A methionine on one of the target's helices sat at the heart of the binding site, in a hydrophobic patch bordered by an exposed strand edge. The target was a SUKH-3 domain-containing protein from Streptomyces, or possibly one domain of it, and the design was an 87-residue minibinder.

Target sequence: MSDPVLESRKRGFPVVPFPAATDFLTEHAGLRVMHDVQRDDYIDFTAVPVWGHLFEDMAELSSRLGVRLFPVGWDSTDGEVFVIDEGGRFFCMHHTGDYYMGTGKLEAMIALYRSPTQDAEDFYV

Starting design: MVVEFDLGDPNLLEKVKEYVDRRAPDYSPEDREELKSLLEEGFENPEKAVEIAERFEKLAKKIDAPEAASLPILIVLVANYKLSKRQ

This is the structural model for those sequences.
Amino acid sequence: MSDPVLESRKRGFPVVPFPAATDFLTEHAGLRVMHDVQRDDYIDFTAVPVWGHLFEDMAELSSRLGVRLFPVGWDSTDGEVFVIDEGGRFFCMHHTGDYYMGTGKLEAMIALYRSPTQDAEDFYV
Amino acid sequence: MVVEFDLGDPNLLEKVKEYVDRRAPDYSPEDREELKSLLEEGFENPEKAVEIAERFEKLAKKIDAPEAASLPILIVLVANYKLSKRQ
């Protein structure tokens, strides 16, 4: 796991944690929930994998939403990344698009299994 | 440190109860049993998981049990897993 603050700076799209992100990470860091052991599918609430255009894409989403975002977890199944904003809203970033998961952690976790998922575009400013 | 819970483990509830005991040695026996009872109720009643997870979180914060703070989302994830298997 890489430090997202350090890695985001190296990639030119810095992120800075804020209370909603640090509170969530303090409570949930180190938790991994396996939902298909044979496929090595899990949800991880630690720092996300640093890959490709993640921080650039997050900076674009942050600009569209008008809020700061910070990564707080990911799902290994499809590589989707969970991000939180300053007000406690959760979004997931996926190769098919960005989606709103809910406000607060319990609503966000329910959204992982619900369809249809609400498009993050509905919240653009 | 990584704590792993397997949603497909038939002994998951027992393992999470043991986790509560291991991480909460300073809680009163009554508080530990209440947390475990909420886990059991939540795992057994997936349709009520959000309500039960909220009750668990409120109790954990009331008794200053930060080691249990991640368990409310586990209750919801177990519920989602069980409901997905009923289809």

The binder's first strand and the adjoining loop formed backbone hydrogen bonds with target G30, R32 and M34. Its helix 4 laid I73, V76 and L77 against that central methionine, target M109, while helix 3 reached target K105, L106 and I110.

Each step mutated the baseline, meaning the best design so far, and was compared with it. Every structure, gain, loss and unchanged result here was estimated by computation, not measured.

## Step 1: V3L, V50M, A53S, A69G

On the binder's strand, V3 paired with the backbone of target G30 and R32. In helix 3, V50 touched target I110 and A53 touched target L106, while A69 in helix 4 met target E27 and K105.

The calculation disfavored the combination. L3 added contact with target L31 and M50 spread onto target L106 and E107, but G69 no longer rested against target E27. Glycine and serine stabilize helices less well than alanine, which may have outweighed the added packing.

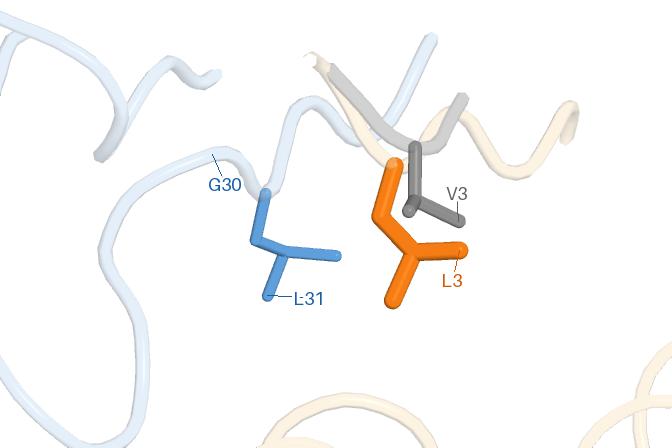
V3L beside target G30 and L31, with the old side chain in gray, the new one in orange and target residues in blue. Each close-up shows one of several predicted models, with close polar atoms joined by dashes; a bond that most other predictions lack is treated as absent in the text.

## Step 2: D6E, L74A, L77F

The strand residue D6 lay against target M34 and V37. In helix 4, L74 touched target V33, and L77 touched target V33, I43 and M109.

These mutations were expected to hurt badly. E6 kept the same partners and F77 reached additional ones, target F45, L112 and Y113, but A74 lost steady contact. Trimming one leucine while enlarging the other may have spoiled the fit of the helix.

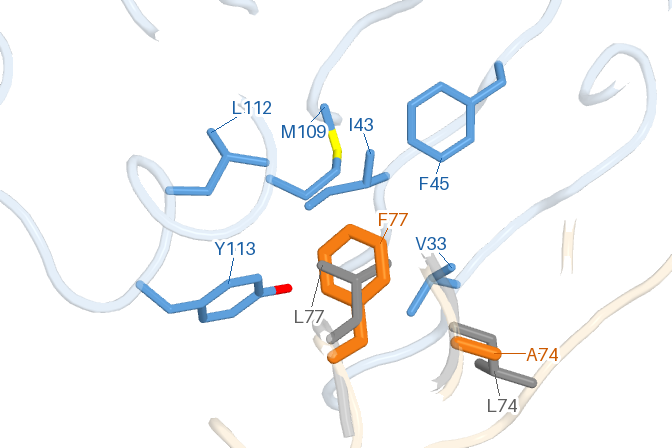
L77F and L74A with target V33, I43, F45, M109, L112 and Y113.

## Step 3: V3E, D6N, L7I, E54K

V3 and D6 ran along the target's strand edge, and the loop residue L7 touched target V33 and H35. E54, in helix 3, only grazed target L106.

The set was disfavored. The backbone pairing survived and K54 formed a salt bridge with target E107, but I7 lost target H35, and binder E4 lost its salt bridge to target R32. Glutamate also suits a strand less well than valine, a possible further cost at position 3.

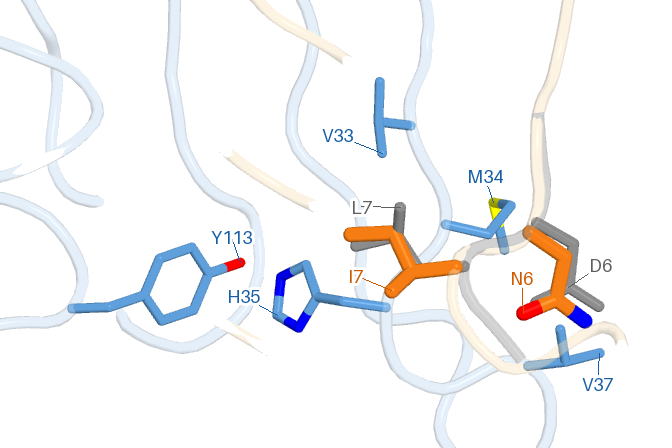
L7I and D6N near target V33, M34, H35 and V37.

## Step 4: F5E

F5 sat in the middle of the paired strand, its backbone bonded to target R32 and M34 and its ring against target L31.

This single mutation was strongly disfavored by the calculation. E5 retained the backbone bonds but gave up target L31, and several contacts elsewhere disappeared. The likely lesson was that this position needed a nonpolar side chain to cover the target's leucine, a job for which a carboxylate is poorly suited.

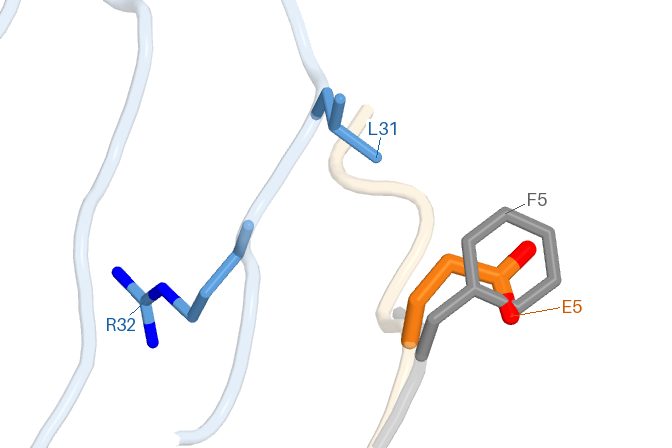
F5E next to target L31 and R32.

## Step 5: N80M

Late in helix 4, N80 formed a hydrogen bond with the backbone of target M109 and leaned on target Y113.

Methionine was expected to help, and N80M entered the baseline. The hydrogen bond was gone, but M80 contacted both I110 and Y113 of the target, while binder V76 shifted from target I110 to L106. A flexible nonpolar chain probably matched this greasy surface better than an amide, which must shed water to make its bond.

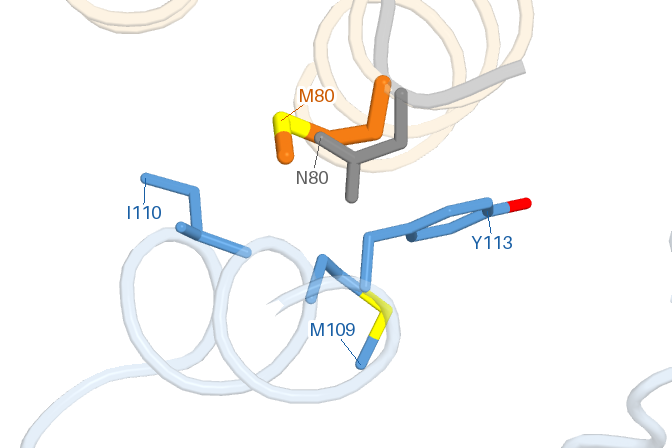
N80M among target M109, I110 and Y113.

## Step 6: E57R, P72R, L77H

E57 in helix 3 formed a salt bridge with target K105, close to the similarly acidic target E27. In helix 4, P72 brushed target L106, and L77 rested on target V33 and M109.

The calculation weighed heavily against this trio. R57 had no stable partner, R72 brought positive charge near target K105, and H77 hydrogen-bonded to target Y113. The lost salt bridge, the repulsion and a polar ring in the hydrophobic patch could each have contributed.

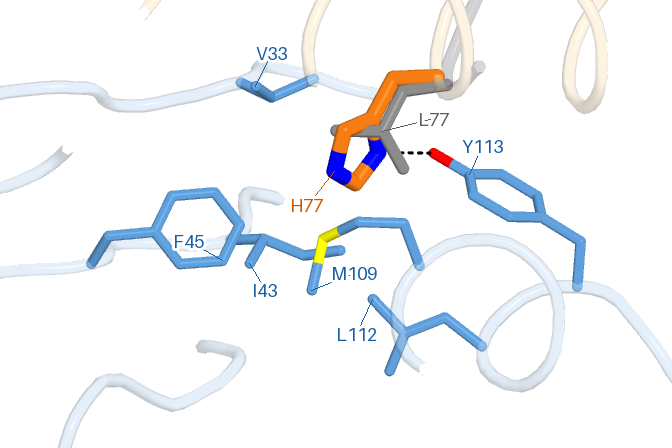
L77H facing target V33, M109, Y113 and their neighbors.

## Step 7: G8N

G8, in the loop after the binder's strand, had no lasting contact with the target.

Asparagine was expected to make little difference and was not kept. N8 formed a hydrogen bond to the backbone of target H35, and binder Y81 settled against target Y113. A bond at the rim may have done little more than replace one with water.

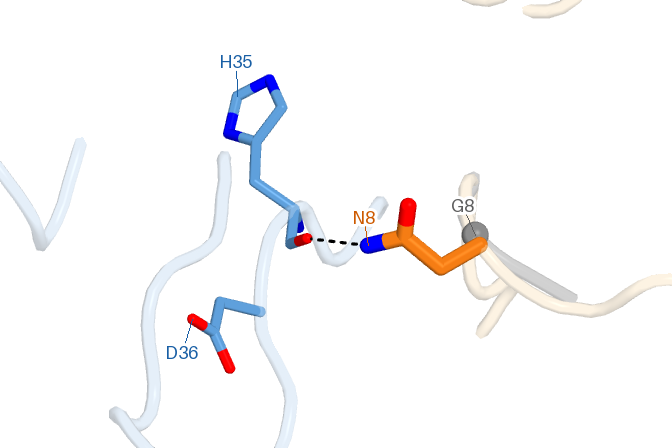
G8N beside target H35 and D36.

## Step 8: E4Q

The strand residue E4 lay along target R32 and formed a salt bridge with it.

The calculation was indifferent to glutamine, so the baseline stood. Q4 touched target R32 and M34 without the charge pairing, suggesting that the salt bridge was worth little.

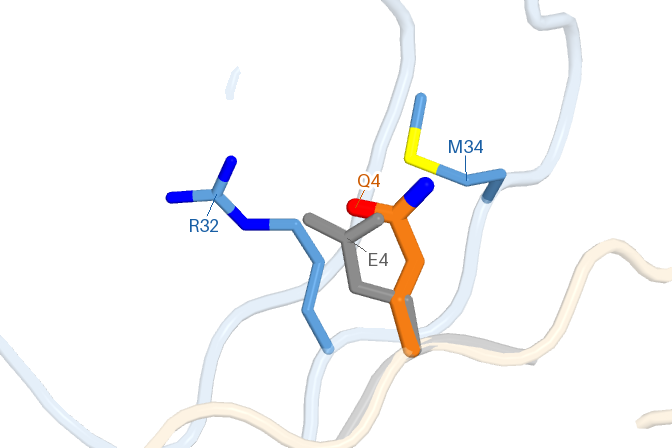
E4Q with target R32 and M34.

## Step 9: V2K

Just ahead of the binder's strand, V2 made glancing contact with target G30 and R32.

Lysine was neither favored nor disfavored, and valine stayed. K2 only skimmed target G30, and the salt bridge from binder E4 to target R32 vanished, again at no apparent cost.

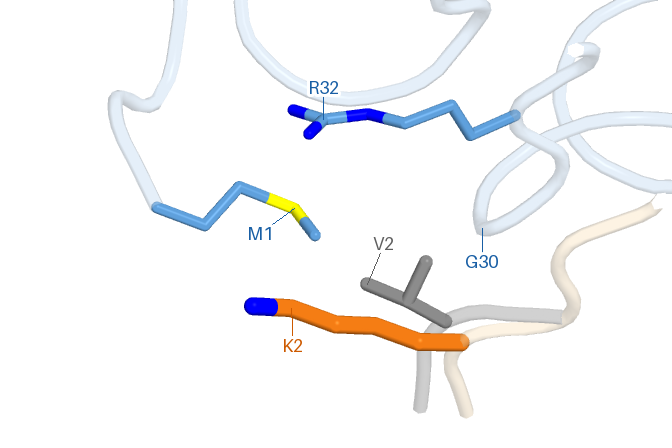
V2K near the target's M1, G30 and R32.

## Step 10: E4V, E57R, S70R, L77Q

E4 and E57 held salt bridges to target R32 and K105, respectively. On helix 4, S70 touched target H28, and L77 covered target V33 and M109.

Together, the mutations were expected to hurt. Both salt bridges went, although R70 hydrogen-bonded to the backbone of target E27 and A29, and Q77 to target Y113. As in step 6, removing E57 and making position 77 polar were plausible causes, but neither was tested alone.

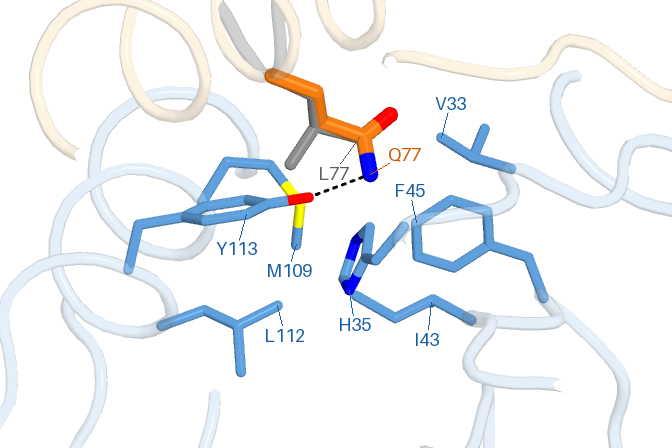
L77Q in the patch around target V33, M109 and Y113.

## Step 11: M1K, E4D, E57Q, I73K

The binder's M1 hardly reached target G30, while E4 and E57 paired with target R32 and K105. I73, in helix 4, was nestled among target H28, L31, F45, K105 and M109.

This variant was sharply disfavored. It could not be placed reliably on the target, so no new contacts could be read. Putting a charge into the largely hydrophobic pocket around position 73 was the likeliest cause, though the other mutations may have shared the blame.

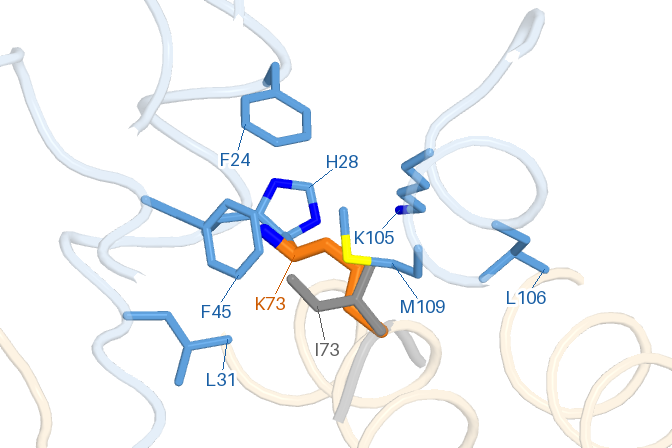
I73K with target F24, H28, L31, F45, K105, L106 and M109.

## Step 12: E4S

The long acidic side chain of E4, paired with target R32, was exchanged for a short neutral one.

No real change was expected, and the baseline remained. S4 made only faint contact with target R32 and M34. Together with E4Q, this implied that the interface depended little on this side chain.

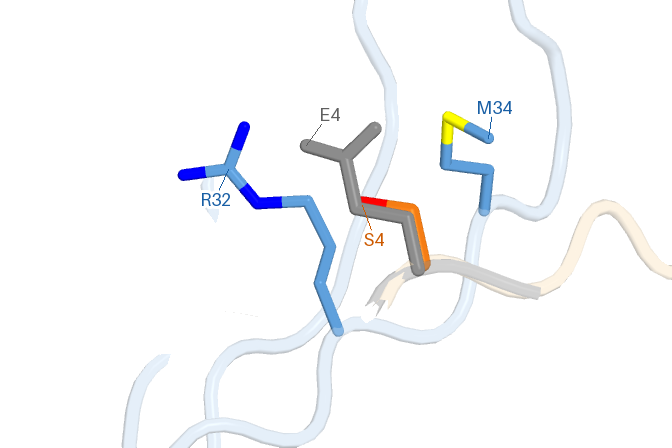
E4S alongside target R32 and M34.

## Step 13: M1S, V2K, Y81Q

At the binder's N terminus, M1 grazed target G30, and V2 grazed target G30 and R32. Y81, in helix 4, lightly touched target H35 and Y113.

The calculation favored the combination, and all three mutations were carried forward. Q81 hydrogen-bonded to target Y113 and to the backbone of target H35. S1 remained peripheral, and K2 sat near the like charge of target R32. Since V2K alone had been neutral, the Q81 bonds offered a reasonable explanation, though their effect was not isolated.

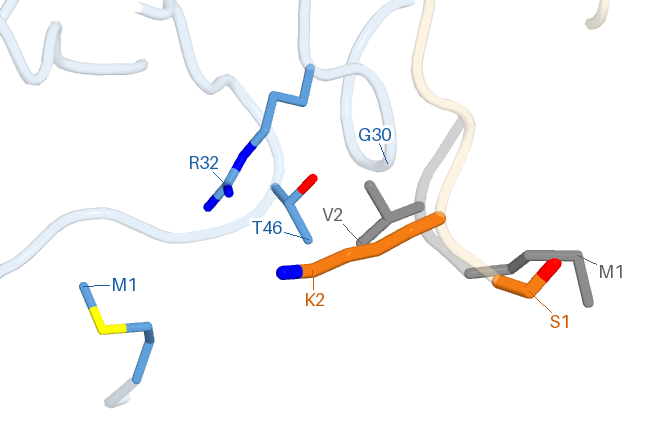
V2K and M1S near the target's M1, G30, R32 and T46.

## Step 14: V3I, E4V, P66K, L77M

On the strand, V3 paired with target G30 and R32, and E4 lay against target R32. In helix 4, P66 had no steady partner, while L77 touched target V33, I43 and M109.

These four were expected to help and joined the baseline. I3 kept the backbone pairing, V4 met target M34, and K66 stayed out of contact. M77 fitted against target V33, F45, M109 and Y113, although hydrogen bonds from A69 to target K105 and from Q81 to target Y113 were lost. The gain may have come from methionine's adaptable shape, from the liking of β-branched residues for strands, or from both.

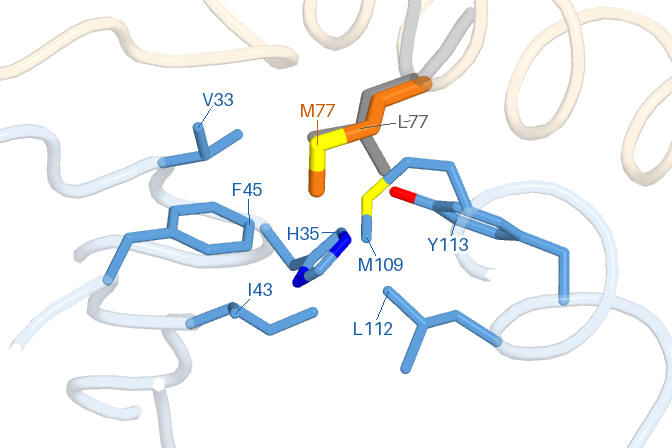
L77M among target V33, I43, F45, M109 and Y113.

## Step 15: S1K, A69V, I73L

The terminal S1 brushed target G30. On helix 4, A69 touched target E27, and I73 filled the pocket lined by target H28, L31, F45, K105 and M109.

The calculation showed no clear preference, so the set was left behind. L73 traded target L31 for F24, V69 stayed on target E27, and binder K61 gained a salt bridge to that glutamate. The pocket appeared to accept another aliphatic residue of the same size.

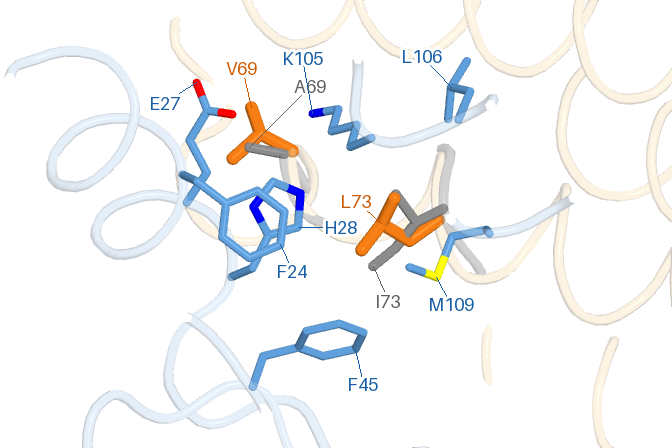
I73L and A69V with target F24, E27, H28, F45, K105 and M109.

## Step 16: Y19F

Y19 belonged to the binder's helix 1 and made no persistent contact with the target.

Removing its hydroxyl was expected neither to help nor to hurt, and tyrosine was retained. F19 likewise stayed off the interface, which probably explained the result.

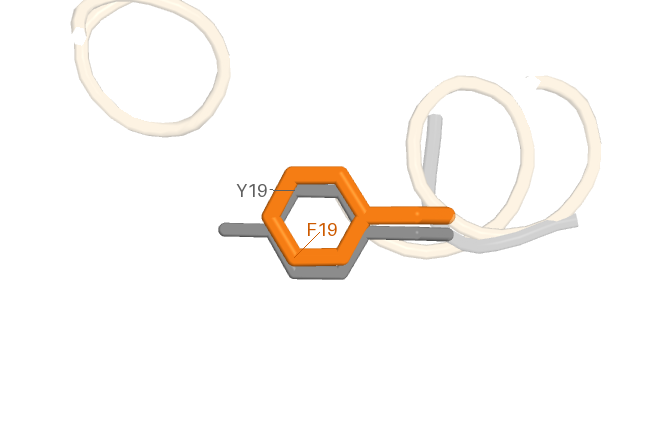
Y19F, with no target residue near enough to be drawn.

## Step 17: A69T

A69, early in helix 4, rested against target E27.

Threonine came out about level with the baseline and was not adopted. T69 kept that contact, and the salt bridge from binder K61 to target E27 appeared again. This position seemed to have room for a small branched residue without rewarding it.

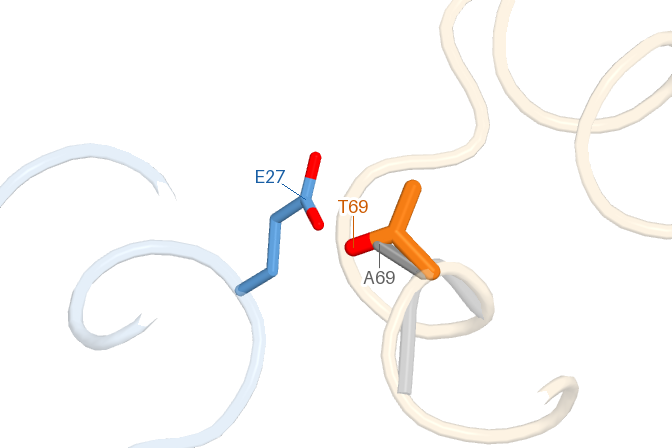
A69T next to target E27.

## Step 18: M77F

From helix 4, M77 reached target V33, F45, M109 and Y113.

Phenylalanine was disfavored by the calculation. F77 kept those partners and added target I43 and L112, while binder V76 moved from target M109 to I110. The contacts alone did not explain the loss, but a rigid ring may have crowded the patch, consistent with step 2.

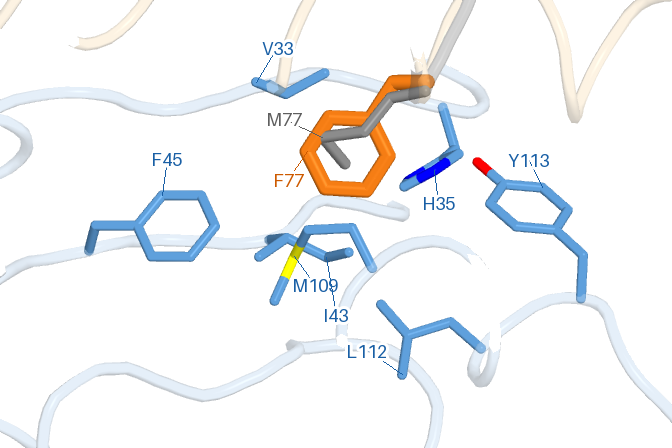
M77F against target V33, I43, F45, M109, L112 and Y113.

## The final design and what the predictions favored

The best design was the baseline established in step 14, which the calculation strongly favored over the start. It carried M1S, V2K, V3I, E4V, P66K, L77M, N80M and Y81Q, and its interface was predicted with confidence.

Final design: SKIVFDLGDPNLLEKVKEYVDRRAPDYSPEDREELKSLLEEGFENPEKAVEIAERFEKLAKKIDAKEAASLPILIVMVAMQKLSKRQ

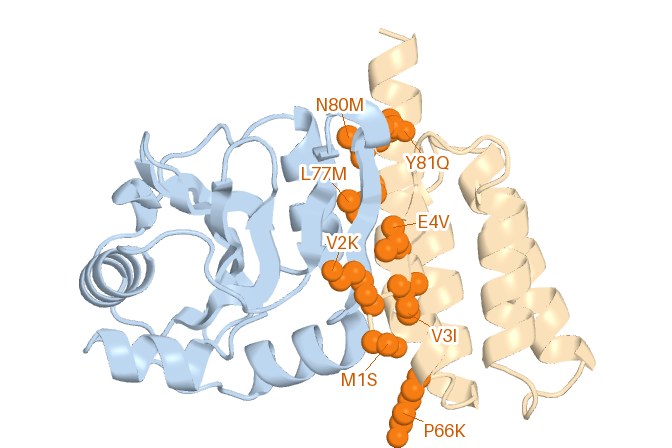
The final complex, with the target in pale blue, the binder in pale orange and side chains that differ from the start as orange spheres.

The predictions favored a binder that paired its backbone with target G30, R32 and M34 through positions 3, 5 and 7, with a hydrophobic residue such as phenylalanine at 5 covering target L31. On helix 4, they favored nonpolar side chains over the patch around target M109: isoleucine or leucine at 73, methionine or leucine at 77, and methionine at 80. The best design also kept L74 against target V33 and E57 opposite target K105, although these were only ever changed alongside other residues.

Binder positions 2, 4, 8, 19 and 69 each tolerated a substitution made alone. The clearest things to avoid were glutamate at 5 and phenylalanine at 77. Evidence from combined mutations also argued against a charge at 73, polar residues at 77, a shortened side chain at 74 and positive charge near target K105. Extra hydrogen bonds and salt bridges did not reliably improve predicted binding, which appeared to depend more on well-fitted hydrophobic side chains beside an intact strand pairing.